Side-chain requirements for a nanobody against a C40 family peptidase

The site on the C40 family peptidase from Actinomyces sp. HMSC065F11 posed a problem of mixed chemistry. Leucine and tryptophan lay among glutamines and charged residues of both signs, so a binder had to cover nonpolar surface while satisfying the polar groups around it.

Target sequence: GLVVRVYADLGKPLNVRTAHQIITQAGTPIDQSALQPGDLIGFATPGSGHYHHIGIYAGKDPGGNRLMIHAPNVGGHVEQVPLDTAYWLGMQWQAVRI

Starting nanobody (VHH) sequence: EVQLVESGGGLVQAGGSLRLSCAASGFTVSSYTMYWYRQAPGKEREWVAAISSSGGTGYADSVKGRFTISRDNSKNTVYLQMNSLKPEDTAVYYCNVLLNPNGRPPKNYWGQGTQVTVSS

Here is the predicted structure of the unmutated complex.
């Protein structure tokens, strides 16, 4: 969805399509403290080992809060949300850079 | 080698407090989201709290307002301060991190756990 379309539009088409494939097969793993805008963030239900959701790191707001762009529903609206909230912290996540 | 070692568990009366510690080695705790989970007998392991690399914190609804996660980067250690304990908090408490050792795939690391028992 969103991530595949964004990278295709940037001229960097991905060979993989699912959140799980992107996080486990594409790009280079990035330490969570070293995020840069454009890095991809994948989320897994704790203990599952399966990444079912992905977003794009969007940098920090003026207050220093880390922001992520994602589409919460298939075919739905893209939104920008804070990354370090209880909802996302209740999942396990990893970052990759393409 | 990555290791997580929990301590600080024990028997406590309802209303009491405990502070759990998770000493980490083989990676830097401030570079990753660090988690506490717990597992009561006959139940699935459940998320309790997390602290992100930026210092953001999150809590399960059942512990919000009573538990506080924190870390001491100089000791490479994560803490769980548990106040106003209830019998339903009785569980083995686990420290957890998800890392990319030598690239891929990501791997979960768990400590051996520390038992918390809250008596009425």
């Amino acid at each position: 969805g969103l991530v595949v379309r964004v990278y295709a539009d940037l001229g960097k088409p991905l060979n993989v399509r699912t959140a799980h494939q992107i996080i486990t097969q594409a790009g280079t793993p990035i330490d969570q403290s070293a995020l840069q805008p454009g890095d991809l963030i994948g989320f897994a239900t704790p203990g599952s080992g399966h990444y079912h959701h992905i977003g794009i790191y969007a940098g920090k707001d003026p207050g220093g809060n880390r922001l992520m762009i994602h589409a919460p529903n298939v075919g739905g609206h893209v939104e920008q949300v804070p990354l370090d909230t209880a909802y996302w912290l209740g999942m396990q996540w990893q970052a990759v850079r393409i | 080698e990555v290791q997580l070692v929990e301590s600080g568990g024990g028997l406590v009366q309802a209303g009491g407090s405990l502070r759990l510690s998770c000493a980490a080695s083989g990676f830097t705790v401030s570079s990753y989201t660090m988690y506490w989970y717990r597992q009561a007998p006959g139940k699935e392991r459940e998320w309790v709290a997390a602290i992100s690399s930026s210092g953001g914190t999150g809590y399960a609804d059942s512990v919000k307002g009573r538990f506080t996660i924190s870390r001491d980067n100089s000791k490479n250690t994560v803490y769980l301060q548990m106040n106003s304990l209830k019998p339903e908090d009785t569980a083995v408490y686990y420290c957890n991190v998800l890392l990319n050792p030598n690239g891929r795939p990501p791997k979960n690391y768990w400590g051996q756990g520390t038992q918390v028992t809250v008596s009425s």

All structures were computed, and every statement about binding rests on a prediction of the interface, with nothing measured. Numbering is sequential along each chain and follows no antibody scheme.

In the starting model, CDR1 met target D31, Q32 and S33, CDR2 met target R66 and D84, and framework W47 covered target L89 and G90. CDR3 ran along the target strand bearing Q92 and Q94 and reached P29. Each step mutated the running best, initially this starting design.

Step 1. P106→V replaced a CDR3 proline that rested against target Y51 and Q94. The result was a predicted loss, and the variant could not be placed reliably on the target. Valine is also nonpolar, so the cost may have come from a change in loop shape.

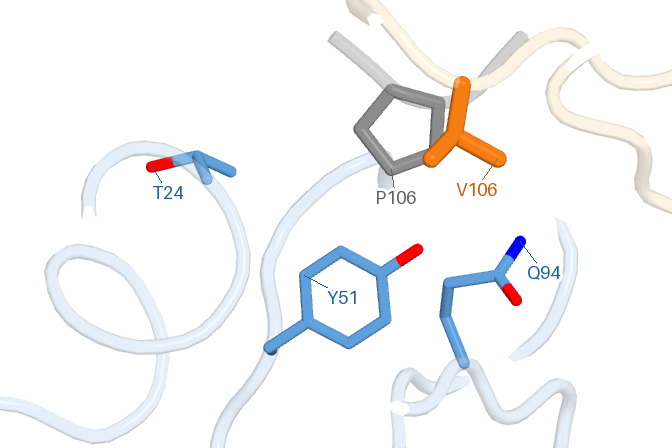
Binder mutation P106→V, with the old side chain in gray, the new one in orange and target T24, Y51 and Q94 in blue. These views use one predicted model apiece and draw its polar contacts as dashes; the text counts only contacts that most of the models share.

Step 2. S54→R changed a CDR2 serine that hydrogen-bonded to target D84. A predicted loss followed, with no dependable binding geometry. Although arginine can pair with aspartate, its bulk and charge probably suited the nearby target K60 and R66 poorly.

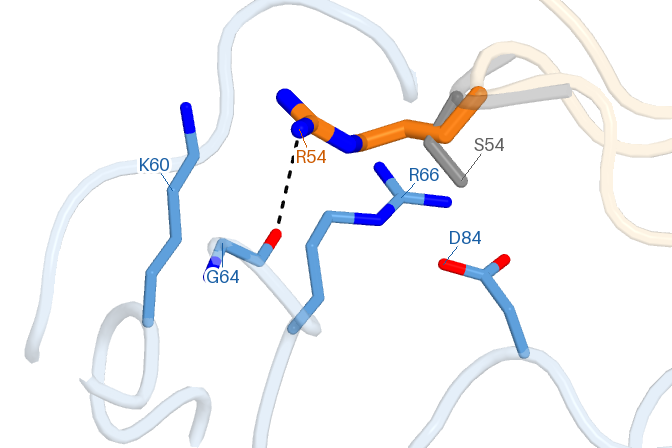
S54→R beside target K60, G64, R66 and D84.

Step 3. S54→T + G56→A + P106→N altered the serine bonded to target D84, a CDR2 glycine grazing target D84 and L89, and the proline on target Y51 and Q94. Predicted binding was about level, and the starting design stayed the running best. T54 kept the D84 bond and lay against target R66, A56 touched D84, and N106 hydrogen-bonded to Y51. Binder Y32 lost its contact with target Q32, which may have offset these additions.

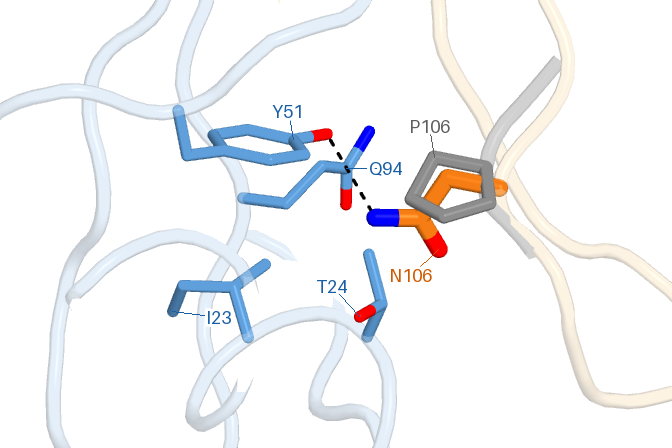
P106→N with target I23, T24, Y51 and Q94.

Step 4. T33→I + S54→T + P106→N combined two of those mutations with one in CDR1, where T33 hydrogen-bonded to target Q32 and W93. The combination gave a predicted gain and became the running best. I33 kept a backbone bond to Q32 and packed against target L89 and W93. T54 held target D84 and touched R66, while N106 hydrogen-bonded to the target strand at W93 and Q94. Binder Y35 no longer packed against target M91 and Q92. Comparison with step 3 pointed to better nonpolar cover by I33, although the variants also differed at position 56.

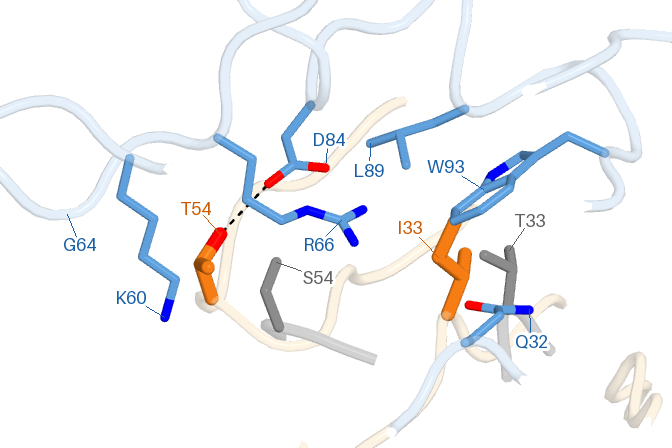
T33→I + S54→T among target Q32, R66, D84, L89 and W93.

Step 5. L99→N put an amide in place of a CDR3 leucine that only brushed target D31. The predicted loss was large, and no reliable complex emerged. So marginal a contact did not explain this; the leucine may have supported the fold of CDR3.

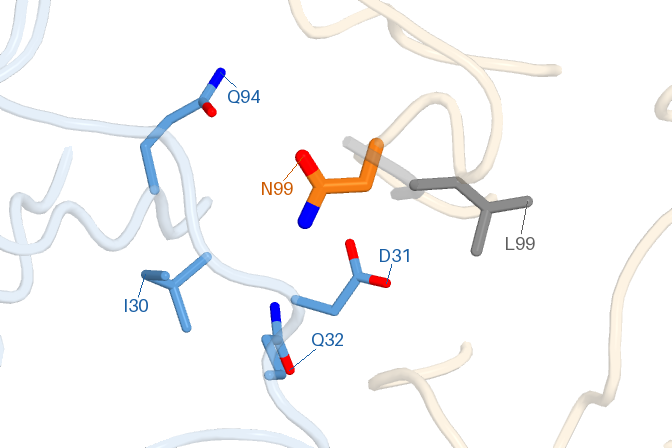
L99→N near target I30, D31, Q32 and Q94.

Step 6. N100→S shortened a CDR3 residue whose backbone hydrogen-bonded to target D31. A large predicted gain made this the running best. S100 kept the bond and also packed against D31. Binder P105 settled on target P29, while binder R104 gave up its contacts with target I23 and T24. The smaller side chain probably let CDR3 sit more closely against the target loop carrying P29 and D31.

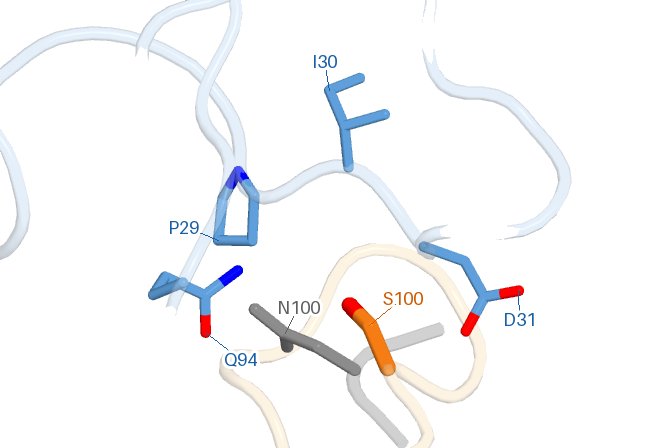
N100→S with target P29, I30, D31 and Q94.

Step 7. S52→N enlarged a CDR2 serine that both touched and hydrogen-bonded to target D84. It caused a large predicted loss and left the nanobody's placement uncertain. A short hydroxyl seemed to fit beside this carboxylate where a longer amide did not.

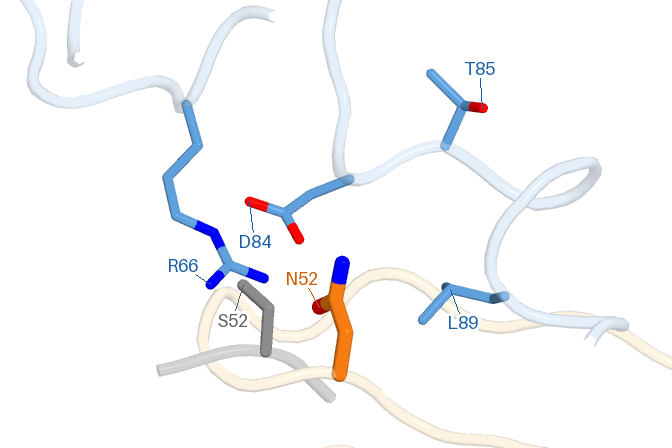
S52→N beside target R66, D84, T85 and L89.

Step 8. I33→A + N106→D trimmed the isoleucine on target L89 and W93 and put a charge on the residue bonded to target W93 and Q94. Together they produced a large predicted loss, without a trustworthy model of the complex. Alanine would cover less nonpolar surface, and an aspartate side chain cannot donate a hydrogen bond to a backbone carbonyl. Either could have been responsible.

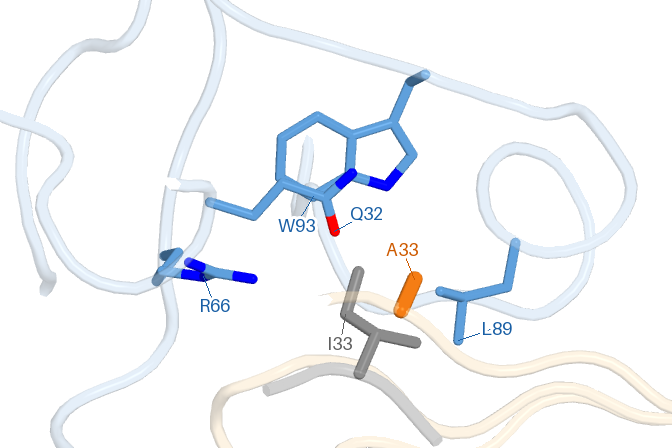
I33→A with target Q32, R66, L89 and W93.

Step 9. Y35→I removed the CDR1 phenol that hydrogen-bonded to target W93. The outcome was a large predicted loss with no settled binding mode. Isoleucine has neither the reach nor the hydroxyl of tyrosine and presumably could not replace that link.

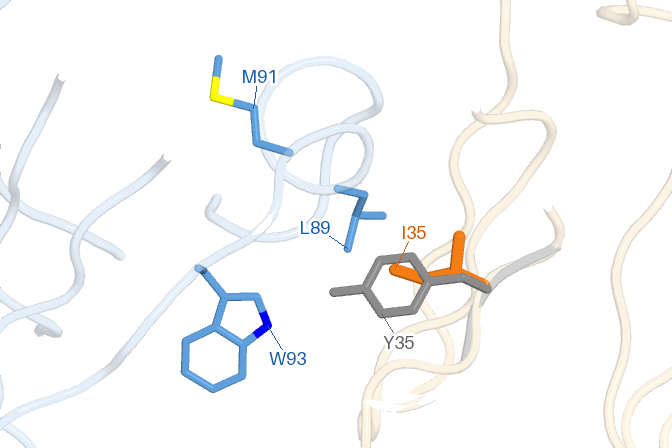
Y35→I, laid onto the earlier design's pose, with target L89, M91 and W93.

Step 10. R104→L + N106→L made two CDR3 positions nonpolar. R104 by then only skimmed target P29, whereas N106 was bonded to target W93 and Q94. The pair brought a large predicted loss, and its contacts could not be assigned with confidence. Removal of the N106 amide was a plausible cause, but the mutations were not tested separately.

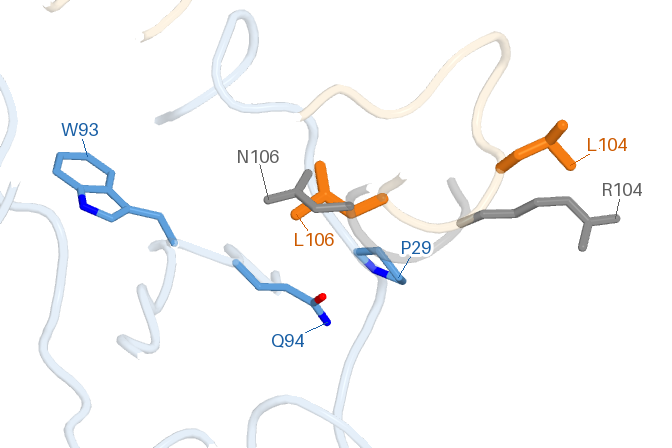
R104→L + N106→L near target P29, W93 and Q94.

Step 11. S100→N + G103→R restored asparagine at the position packed against target D31 and replaced a CDR3 glycine in faint contact with target P29. A large predicted loss resulted. N100 kept only the backbone bond to D31, and R103 found no stable partner. Binder Y32 and I33 also lost contacts with target Q32. Step 6 suggested that the reversion was costly in itself, leaving the share of R103 unknown.

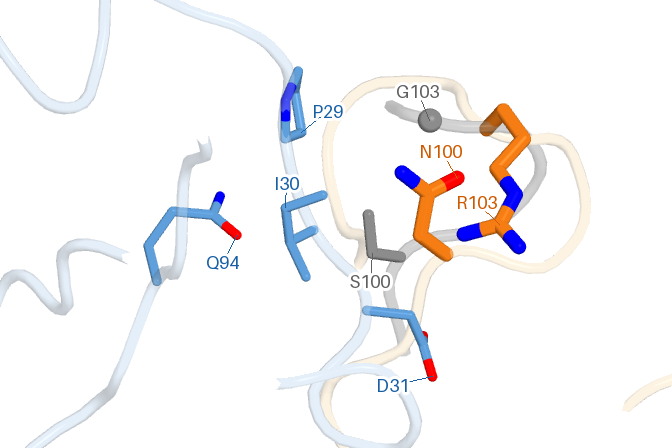
S100→N + G103→R with target P29, I30, D31 and Q94.

Step 12. S31→T + Y35→F + G103→S changed the tyrosine bonded to target W93 and two peripheral residues, S31 near target Q32 and S33, and G103 near target P29. The variant showed a large predicted loss and had no well-defined position on the target. As in step 9, the Y35 hydroxyl was gone, which hinted at its importance, though the other mutations may have contributed.

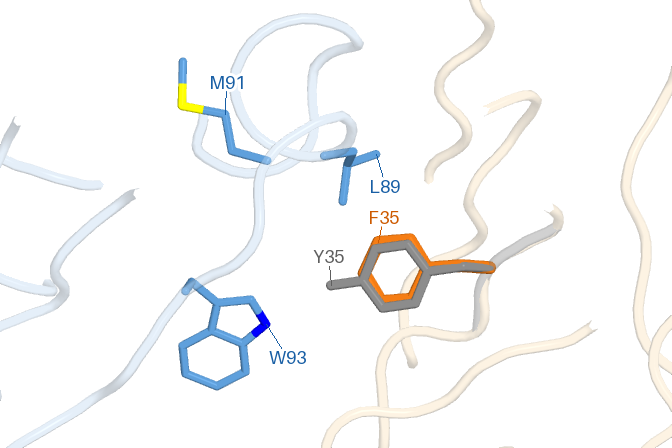
Y35→F, superposed on the earlier design's pose, with target L89, M91 and W93.

Step 13. I33→T returned the residue lying on target L89 and W93 to its starting identity. This single mutation gave a large predicted loss, and the modelled complex became unreliable. It supported a role for isoleucine in the predicted gain of step 4, probably because threonine was too short to cover L89.

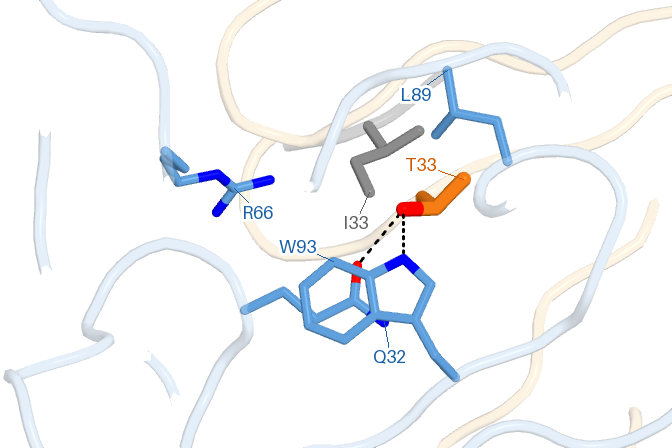
I33→T among target Q32, R66, L89 and W93.

Step 14. N108→R replaced the CDR3 amide that hydrogen-bonded to target Q92. The predicted loss was again large, with no credible arrangement of the two chains. Arginine was likely too long to reproduce that close polar contact.

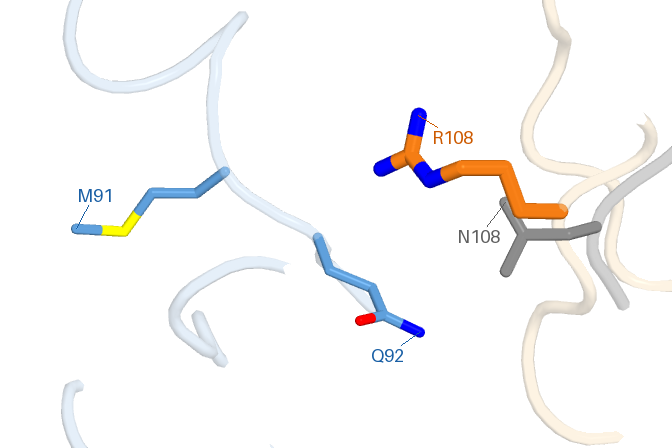
N108→R beside target M91 and Q92.

Step 15. S100→Y introduced an aromatic ring where serine lay against target D31 and bonded to it through the backbone. It led to a large predicted loss. Y100 packed against target P29 and Q94 and hydrogen-bonded to Q94, but the D31 contacts disappeared. Binder Y32 also stopped packing against target Q32 and S33, as did binder S52 against target D84. The ring appeared to win its own contacts by shifting the rest of the interface.

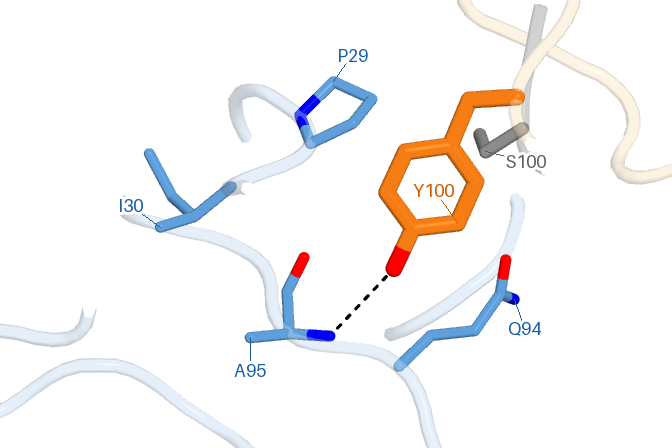
S100→Y, with the old binder laid onto the new pose, near target P29, I30, Q94 and A95.

Step 16. I33→E + S53→D placed acids at the position covering target L89 and W93 and at a CDR2 serine that lightly touched target R66. The pair yielded a predicted gain and was carried forward as the running best. E33 kept the backbone bond to target Q32 and the L89 contact, gave up W93 and formed a salt bridge with R66. D53 formed salt bridges with target K60 and R66 and hydrogen-bonded to Q32. Charge complementarity was the likely reason, with the methylenes of glutamate standing in for part of the isoleucine, but neither mutation was isolated.

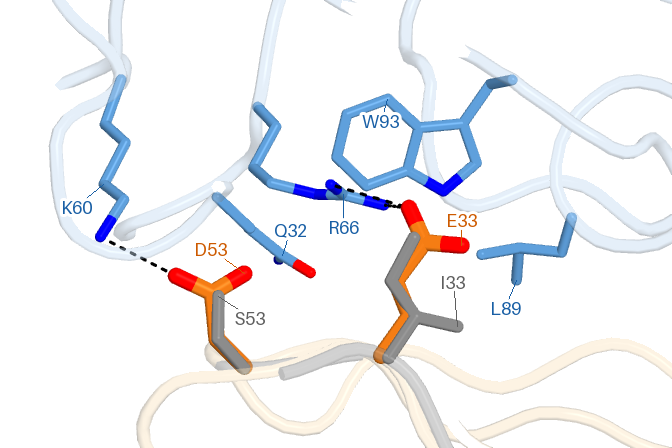
I33→E + S53→D with target Q32, K60, R66, L89 and W93.

Step 17. Y35→N + S100→M shortened the residue bonded to target W93 and lengthened the one against target D31. There was a large predicted loss, and no dependable complex was obtained. Earlier steps suggested that both losing the tyrosine and crowding position 100 could have contributed.

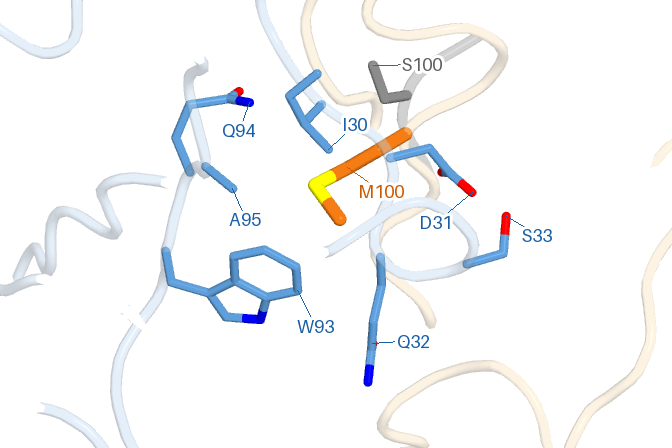
S100→M, laid onto the earlier design's pose, with target D31, Q32, W93 and Q94.

The best design overall came from step 16. It carried T33→E + S53→D + S54→T + N100→S + P106→N relative to the start, with a large predicted gain and a confidently modelled interface.

Final sequence: EVQLVESGGGLVQAGGSLRLSCAASGFTVSSYEMYWYRQAPGKEREWVAAISDTGGTGYADSVKGRFTISRDNSKNTVYLQMNSLKPEDTAVYYCNVLLSPNGRPNKNYWGQGTQVTVSS

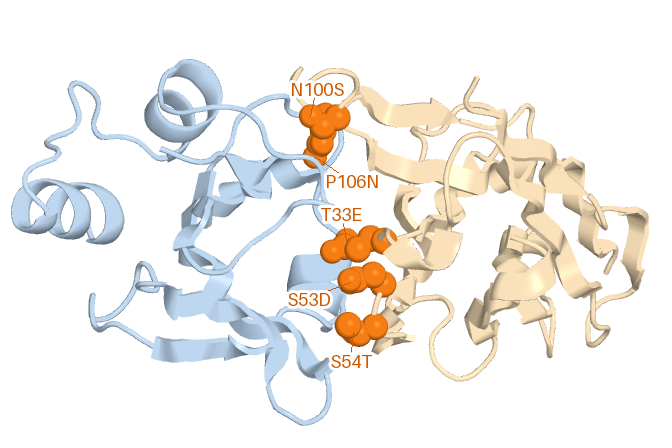
The whole final complex, with the target in pale blue, the binder in pale orange and side chains that differ from the start as orange spheres.

The predictions favored a binder that answered target K60 and R66 with acids, here E33 and D53 together, while keeping target L89 covered. Position 33 did best with a side chain long enough to reach that leucine, alongside the unmutated binder W47 and A50. Target D84 was suited by small hydroxyl residues at binder positions 52 and 54, and target D31 by a compact serine at 100. Along the target strand from Q92 to Q94, the preferred hydrogen-bonding partners were neutral: tyrosine at 35, asparagine at 108 and, less certainly, asparagine at 106.

The predictions disfavored larger residues at binder positions 52 and 100, arginine at 54 or 108, short side chains at 33 and replacement of Y35. They also favored keeping binder L99, despite its minimal contact with the target.